The target is the chemotaxis protein CheW from Oceanotoga.

Target sequence: MSDIDLKKLTFKLDEEIFGISVCSVKTIIGMMNITRVPRTPNYVKGIINLRGKVIPVVDLRIKFEMKEKTYTERTCIIVVEIFNGDNQKLMGLIVDDVSEVITLTEESIESPPEYGLKIQDEFLIGMAKYKEKVIMLIDINKVLSVDEKNLIKDLGREE

Starting minibinder sequence: GKVKGYLVAKIFEETNKFVLARRILGTDKYTVRVYNLSTTDPSSSDYIFEAEIDEIVEDGIPDIEKNALYIEGEYSDYVIYLKGNDVKLVKQ

A model of the two together, with the target as the first chain:
């Protein structure tokens, strides 16, 4: 794991704290109008127009079967770069709060337990303790299956 | 369109810094932090600069060549200069 991969942006879904590699983050924006797209899975909220780019938006709370909190002034969209093979695309992630950037060591990252966690898919890198908190580390490129990435690609506009 | 709330600019070229503006709950104020992505020491805070903006932040526009982030507030404009070790926030 490179030094940059140990830099995590932390955020909340419901009461749980998550971390993703900061190098995947393109920008973070407040909530804006989301245009619904019919006949998509319920975690696909729709598309947004960000400075002329059409970007699909996914609600990770729904994707992870967690509680959907009512939007607040802290609710925001993390715009990330994801890859499907060699293709690079932008995706928005609705989260309940974005907290900080932290630095981890490889030694602070523990493998996920085999039992007792809801999120035990391949996208879970591990768990880390940071200042009395447990942070679930995820690989955003693995959260969506190939079929789901293709669905997102079809919603987002090519140039 | 304008976006409100959190504001992020990621500048990797010469500065390797990450800017996060976060609304202080229940207020129209924002905390702006600049994080140093080059550090590897987990025992210290990664942010090297913190300031408040006493108004709603409406947008942020990075200028990669100048190593600066231009911040549009509801009433005023601001700039964060990110080059070198001296980060500063200047009200325009």
């Amino acid at each position: 794991m490179s030094d940059i991969d140990l830099k995590k942006l932390t955020f909340k879904l419901d009461e749980e704290i998550f971390g993703i590699s900061v190098c995947s983050v393109k920008t973070i924006i407040g909530m804006m109008n989301i245009t619904r797209v019919p006949r998509t899975p319920n975690y696909v909220k729709g598309i947004i127009n960000l400075r002329g780019k059409v970007i699909p938006v996914v609600d990770l709370r729904i994707k992870f079967e967690m509680k959907e909190k009512t939007y607040t002034e802290r609710t925001c969209i993390i715009v990330v770069e994801i890859f499907n093979g060699d293709n690079q695309k932008l995706m928005g992630l609705i989260v309940d709060d974005v907290s900080e950037v932290i630095t981890l060591t490889e030694e602070s990252i523990e493998s996920p337990p085999e039992y007792g966690l809801k999120i035990q898919d391949e996208f879970l890198i591990g768990m880390a303790k940071y200042k009395e908190k447990v942070i679930m580390l995820i690989d955003i490129n693995k959260v969506l299956s190939v079929d789901e990435k293709n669905l997102i690609k079809d919603l987002g506009r090519e140039e | 369109g304008k976006v409100k709330g959190y504001l992020v600019a990621k500048i990797f070229e010469e500065t390797n810094k990450f800017v996060l503006a976060r609304r202080i709950l229940g207020t129209d104020k924002y905390t702006v932090r600049v994080y140093n992505l080059s550090t590897t020491d987990p025992s210290s805070s990664d942010y090297i600069f913190e300031a408040e903006i006493d108004e709603i932040v409406e947008d942020g526009i990075p200028d990669i060549e100048k190593n600066a982030l231009y911040i549009e507030g509801e009433y005023s404009d601001y700039v964060i200069y990110l080059k070198g070790n001296d980060v500063k926030l200047v009200k325009q």

All structures and binding effects described here were computed rather than measured, so however reasonable they look, they remain predictions.

The first design, K4Y+L20R, was a far poorer predicted binder than the starting sequence, which remained the reference. In a binder loop, Lys4 had formed a backbone-to-backbone hydrogen bond with CheW Gly30, whereas Tyr4 only grazed CheW Glu73. On the binder's second strand, Leu20 had rested against CheW Val98; Arg20 instead bonded to the backbone of CheW Ser99 and formed a salt bridge with Glu100. These polar gains apparently did not offset the losses, which included the hold of binder Tyr6 on CheW Ile28, Cys76 and Asp97.

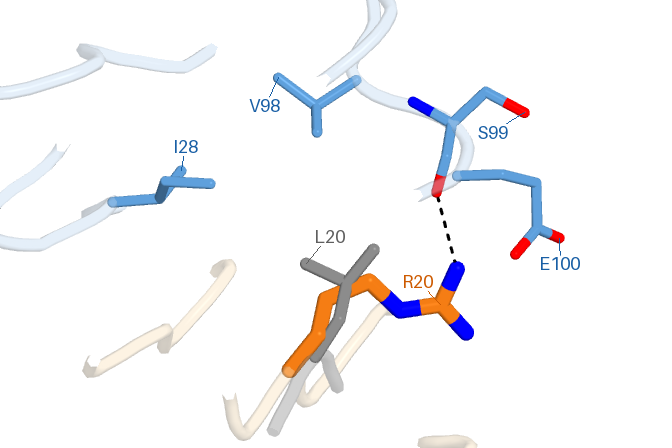
L20R near CheW Ile28, Val98, Ser99 and Glu100, with the old side chain in gray, the new one in orange and target residues in blue. These views use one predicted model apiece and draw its polar contacts as dashes; the text counts only contacts that most of the models share.

V8L+L25E was predicted to be strongly deleterious. Val8, on the binder's first strand, had nestled against CheW Thr27 and Ile28 and bonded to Thr27 through its backbone, but the longer leucine only brushed Ile28. Binder loop residue Leu25 had lain along CheW Glu73 and Arg74, while Glu25 hardly reached Arg74. Repulsion from CheW Glu73 may have contributed, since a new charge feels all its neighbors.

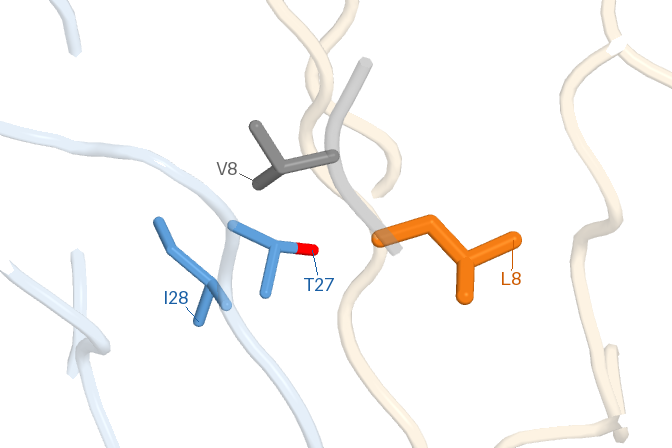
V8L beside CheW Thr27 and Ile28.

Pairing R23E+T39W gave a much poorer predicted binder. The binder's second-strand Arg23 had made a salt bridge with CheW Glu73, and its loop residue Thr39 had hydrogen-bonded to CheW Lys7. No reliable bound arrangement emerged for the variant. Charge reversal beside a glutamate and a bulky ring in place of a small hydroxyl-bearing side chain were both plausible causes.

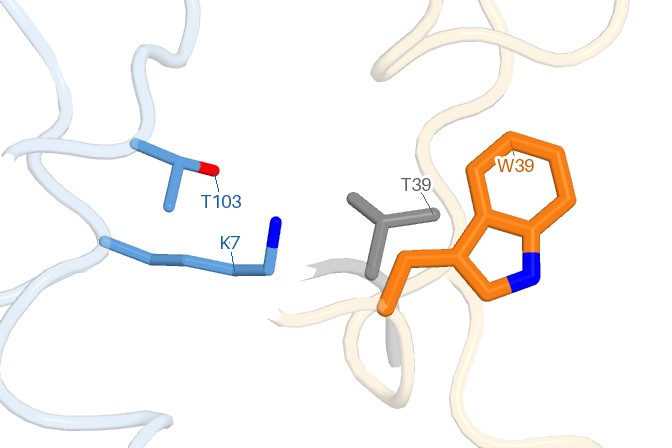
T39W near CheW Lys7 and Thr103.

The swaps K4G+R23A were predicted to be deleterious. Binder Ala23 kept its backbone hydrogen bond to CheW Arg74 but could not supply the salt bridge to Glu73. Binder Gly4 lost the backbone link to CheW Gly30, and the binder's Val3 and Val8 let go of CheW Ile29 and Thr27, respectively. Glycine may have loosened the loop, as even a backbone bond can depend on the side chain.

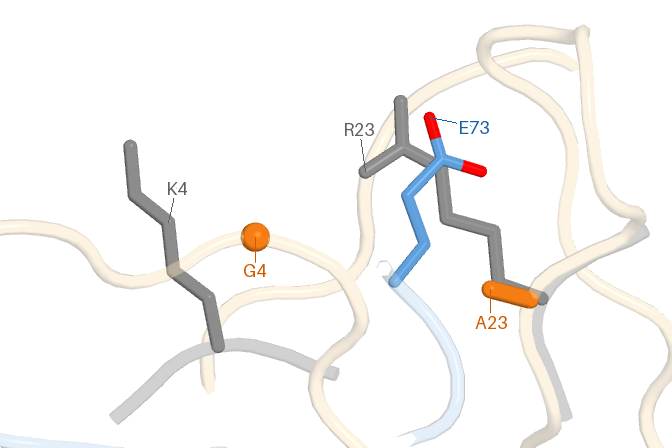
R23A and K4G with CheW Glu73.

With F12N+L20F, the design was a poorer predicted binder. Phe12 on the binder's first strand had only skimmed CheW Cys23, and asparagine found no lasting partner. Binder Phe20 sat against CheW Val98 just as leucine had, so the larger ring brought no evident gain. Elsewhere, the backbones of binder Gly26 and Asn36 lost their hydrogen bonds to CheW Glu73 and Lys7.

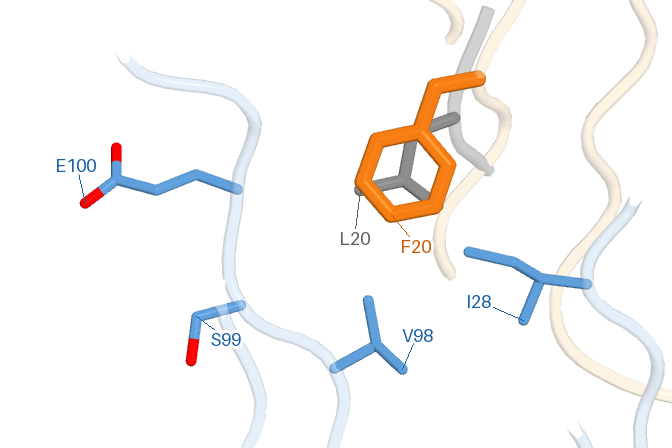
L20F among CheW Ile28, Val98, Ser99 and Glu100.

A strongly deleterious effect was predicted for R22M+I24V. Despite lying near the positive CheW Arg74, the binder's second-strand Arg22 had formed a salt bridge with CheW Asp97 and a hydrogen bond to the Val98 backbone. Binder loop residue Ile24 had made only glancing contact. The variant could not be placed with confidence. Methionine's inability to replace those polar bonds was the likelier explanation, though the swap was not tested alone.

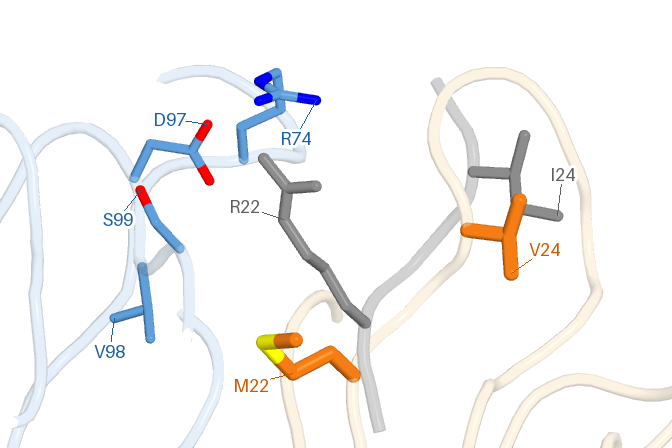
R22M and I24V near CheW Arg74, Asp97, Val98 and Ser99.

L7H+L37M yielded a poorer predicted binder. On the binder's first strand, His7 settled against CheW Ile28 and Cys76, where leucine had scarcely met Ile28. In a binder loop, Met37 kept leucine's contact with CheW Val22 and traded Ile4 for Lys7. However, the backbone bonds from binder Lys4 and Val8 to CheW Gly30 and Thr27 disappeared, suggesting that the extra packing came at the expense of backbone alignment.

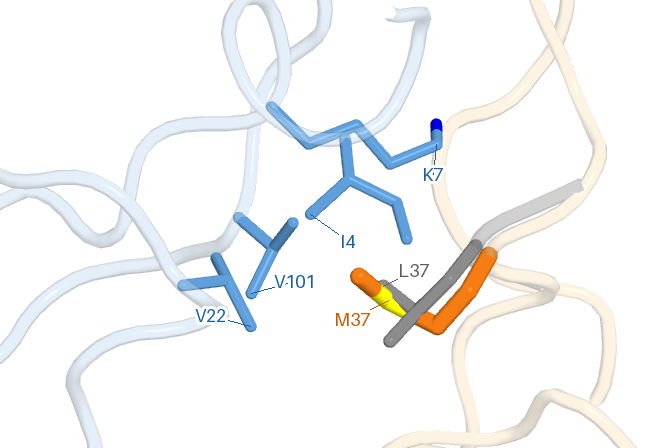
L37M among CheW Ile4, Lys7, Val22 and Val101.

The design carrying R23H+D59Q was a poorer predicted binder than the reference. Binder His23 hydrogen-bonded to CheW Glu73 in place of arginine's salt bridge. On the binder's fifth strand, Asp59 had paired with CheW Arg51, but neutral Gln59 held no stable contact. Both swaps removed a complementary charge, and polarity alone appeared to be an inadequate substitute.

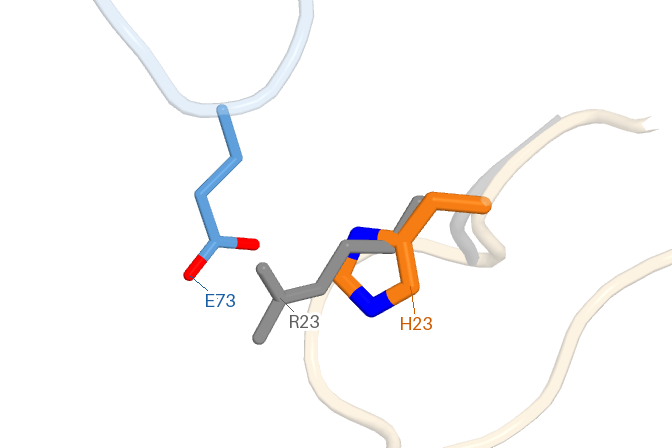
R23H beside CheW Glu73.

I24V+L37I was predicted to be highly deleterious. Binder Val24 lost isoleucine's faint contact with CheW Glu73 and Arg74, while binder Ile37 retained CheW Val22 but not Ile4. Backbone hydrogen bonds from the binder's Lys4, Arg23 and Gly26 also vanished. The small local changes did not readily explain so large an effect, but conservative swaps may still alter how loops sit.

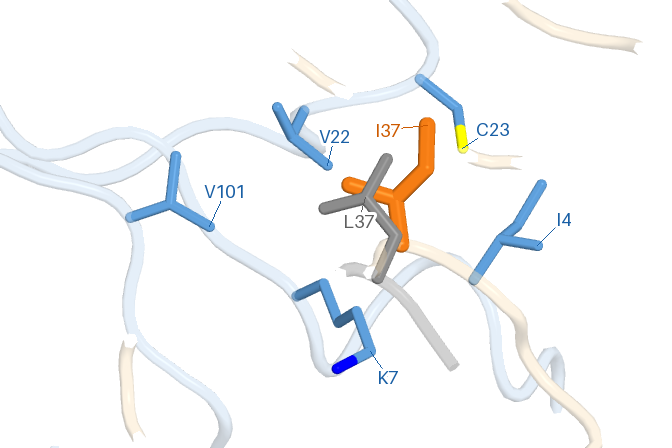
L37I with CheW Ile4, Lys7, Val22, Cys23 and Val101.

Introducing R22K+N36R produced a far poorer predicted binder. Binder Arg22 had engaged CheW Asp97 and Val98, and Asn36 on the binder's third strand had bonded through its backbone to CheW Lys7. The new complex was too uncertain to interpret. Lysine keeps arginine's charge but lacks its reach and broad hydrogen-bonding group, while an arginine near CheW Lys7 could have been repelled.

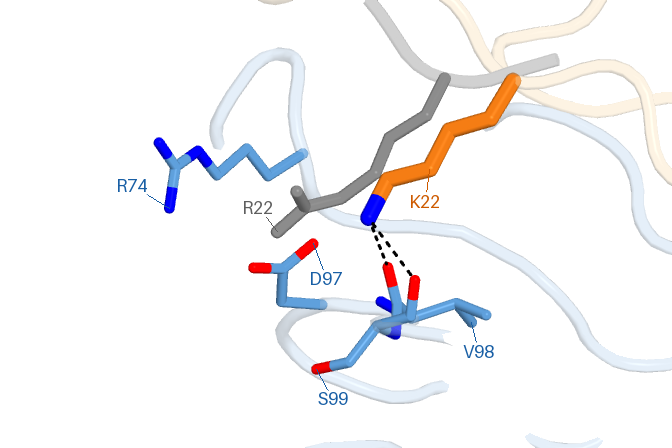
R22K near CheW Arg74, Asp97, Val98 and Ser99.

For F18S+L37W, the predicted effect was severely deleterious. Phe18, on the binder's second strand, had covered a hydrophobic patch formed by CheW Leu9, Val22, Val25 and Val101, with binder Leu37 also leaning on CheW Val22. No trustworthy binding mode was found. Serine would probably leave this patch uncovered, and tryptophan might crowd its edge.

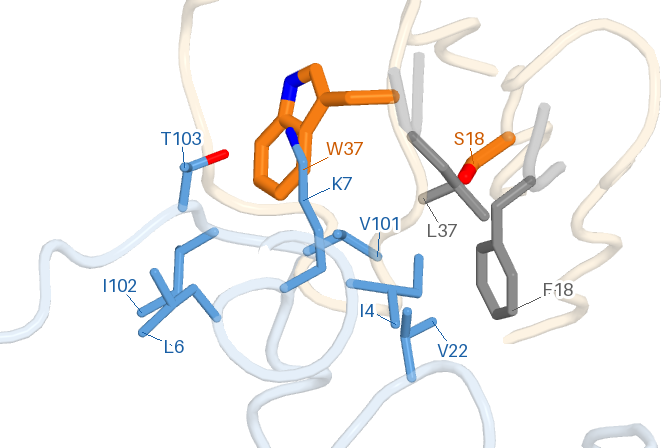
F18S and L37W, with the variant laid onto the earlier design's pose, near CheW Ile4, Lys7, Val22 and Val101.

L37A+D46V made the design a much poorer predicted binder. Binder loop residue Asp46 had formed a salt bridge with CheW Lys7 and hydrogen bonds with Thr103, which a valine side chain cannot do. Alanine would also offer less surface than binder Leu37 had to CheW Ile4 and Val22. These explanations rested on the old contacts, because the variant's placement was unreliable.

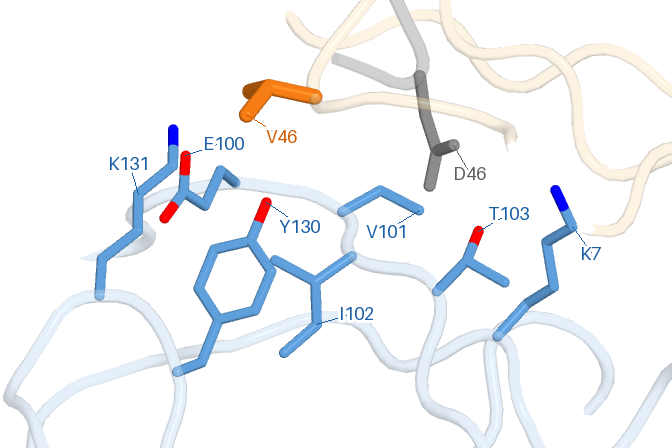
D46V near CheW Lys7, Glu100, Thr103, Tyr130 and Lys131.

The swaps I11R+G60T were predicted to be beneficial, and this design became the reference. Ile11 on the binder's first strand had lacked a steady partner. Arg11 hydrogen-bonded to the backbones of CheW Cys23 and Val25, lay against both, and formed a salt bridge with Glu81. Its backbone also paired with that of CheW Lys26, despite their like charges. On the binder's fifth strand, Thr60 made a backbone hydrogen bond to CheW Arg51, which glycine had only grazed.

The binder shifted as well: its Leu7 gained CheW Ile28 and Val98, while its Tyr6 left CheW Ile28, Cys76 and Asp97 for Glu73. The arginine's network looked important, but the two swaps could not be credited separately.

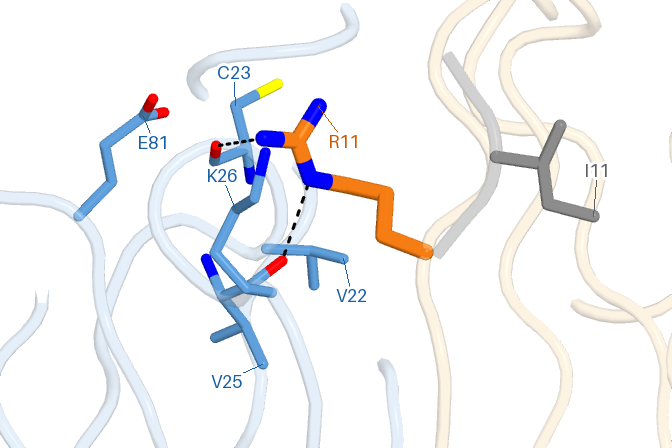
I11R, with the old binder laid onto the new pose, among CheW Val22, Cys23, Val25, Lys26 and Glu81.

Added to this reference, Y6H+R22Q was predicted to be strongly deleterious. Binder loop residue Tyr6 had rested on CheW Glu73 and Arg74 and hydrogen-bonded to the latter. His6 stayed against CheW Arg74 and bonded to Asp97 and the Glu73 backbone. Binder Gln22 kept a bond to the CheW Ser99 backbone but lost arginine's links to Asp97 and Val98. Removing a positive charge near CheW Arg74 apparently did not compensate.

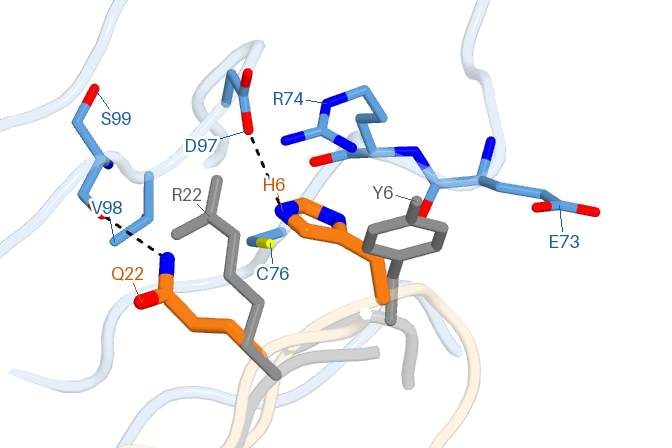
Y6H and R22Q with CheW Glu73, Arg74, Cys76, Asp97, Val98 and Ser99.

K2L+K4A resulted in a poorer predicted binder. In the binder's opening loop, Lys2 had lightly touched CheW Arg51, and Leu2 made similarly faint contact with CheW Thr27, Ile29 and Arg51. Binder Ala4 lost the backbone bond to CheW Gly30, as tyrosine and glycine had. The binder's Val3 also released CheW Ile29, and its Asp59 and Thr60 released CheW Arg51, hinting that this end of the interface worked as a unit.

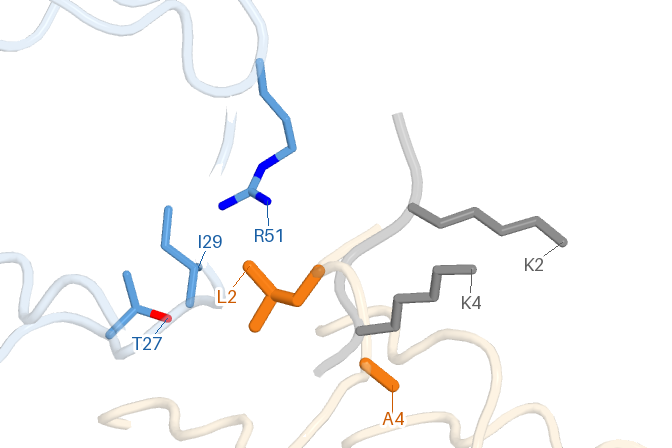
K2L and K4A, with the old binder laid onto the new pose, near CheW Thr27, Ile29 and Arg51.

K10F+P42S gave a better predicted binder, and both swaps were carried into the reference. Lys10 on the binder's first strand had originally bonded to the backbones of CheW Cys23 and Val25, but binder Arg11 had since taken that role. Lys10 now only skimmed CheW Lys26 and Thr27, as did its replacement. Binder loop residue Pro42 had sat on CheW Thr105, whereas Ser42 merely brushed CheW Thr103 and Thr105. Binder Phe18 also lost CheW Leu9, so the contacts did not explain the gain.

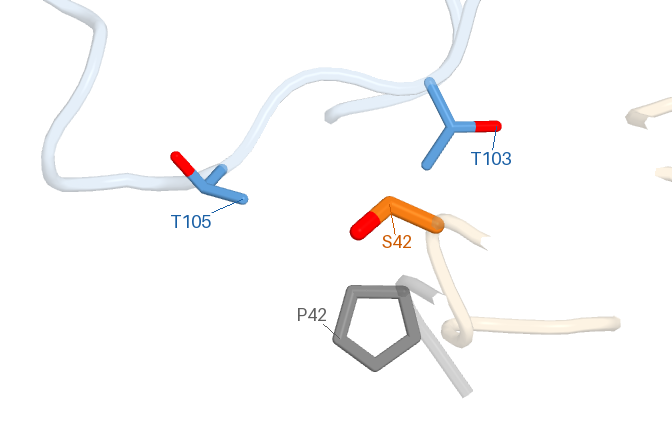
P42S beside CheW Thr103 and Thr105.

V8F+F10Q was predicted to be deleterious, leaving the reference unchanged. Binder Val8 had made marginal contact with CheW Ile28 and Ile29, and the larger Phe8 only grazed Ile28. Binder Gln10 gained a hydrogen bond to the CheW Lys26 backbone. Meanwhile, the binder's Val3 came away from CheW Ile29 and Arg51, and its Lys4 from CheW Gly30, losses that may have outweighed the new bond.

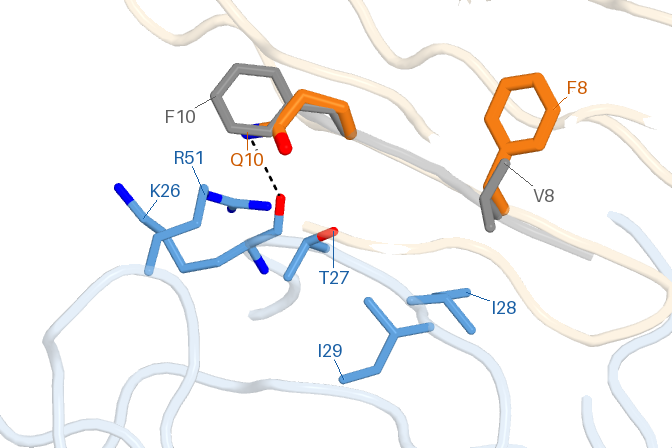
F10Q and V8F near CheW Lys26, Thr27, Ile28, Ile29 and Arg51.

The best design overall carried I11R+G60T+K10F+P42S. It was a far better predicted binder than the start, with a confidently modelled interface.

Final minibinder sequence: GKVKGYLVAFRFEETNKFVLARRILGTDKYTVRVYNLSTTDSSSSDYIFEAEIDEIVEDTIPDIEKNALYIEGEYSDYVIYLKGNDVKLVKQ

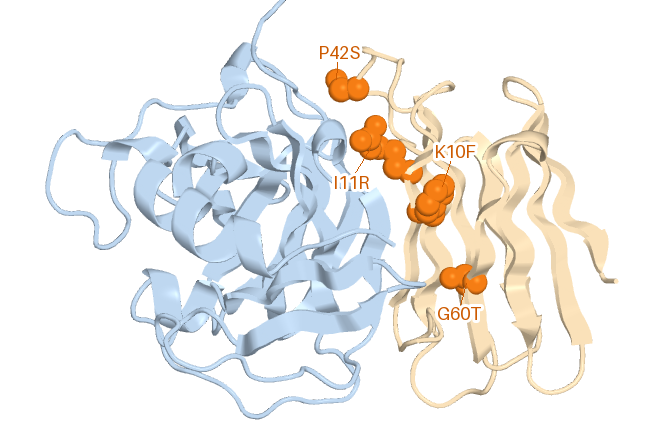
The whole final complex, with CheW in pale blue, the binder in pale orange and side chains that differ from the start as orange spheres.

Taken together, the predictions favored a binder whose backbone paired with CheW Lys26, Ile28 and Gly30, here through binder Arg11, Ala9 and Lys4. Around that pairing they favored well-placed charges: binder Arg11 reaching CheW Glu81 and the backbones of Cys23 and Val25, binder Glu13 meeting CheW Lys26, and binder Asp59 holding CheW Arg51 alongside the backbone of binder Thr60. Arginine was preferred at binder positions 22 and 23, although their initial salt bridges were not retained in the final model.

Hydrophobic side chains suited the target's nonpolar patches, with binder Phe18, Tyr35 and Leu37 over the CheW Val22, Val25 and Val101 surface, binder Leu7 on CheW Ile28 and Val98, and binder Val3 on CheW Ile29. Short polar side chains, binder Thr39 and Asp46, served CheW Lys7 and Thr103.

The predictions disfavored designs that removed or reversed complementary charges, stripped away the binder's Phe18 ring, enlarged its Val8 or Leu20, or replaced its Lys4 or Leu37. Because every swap came with a partner, these preferences applied most firmly to the pairs tested. A recurring warning sign was a new local contact accompanied by the loss of the backbone bond to CheW Gly30.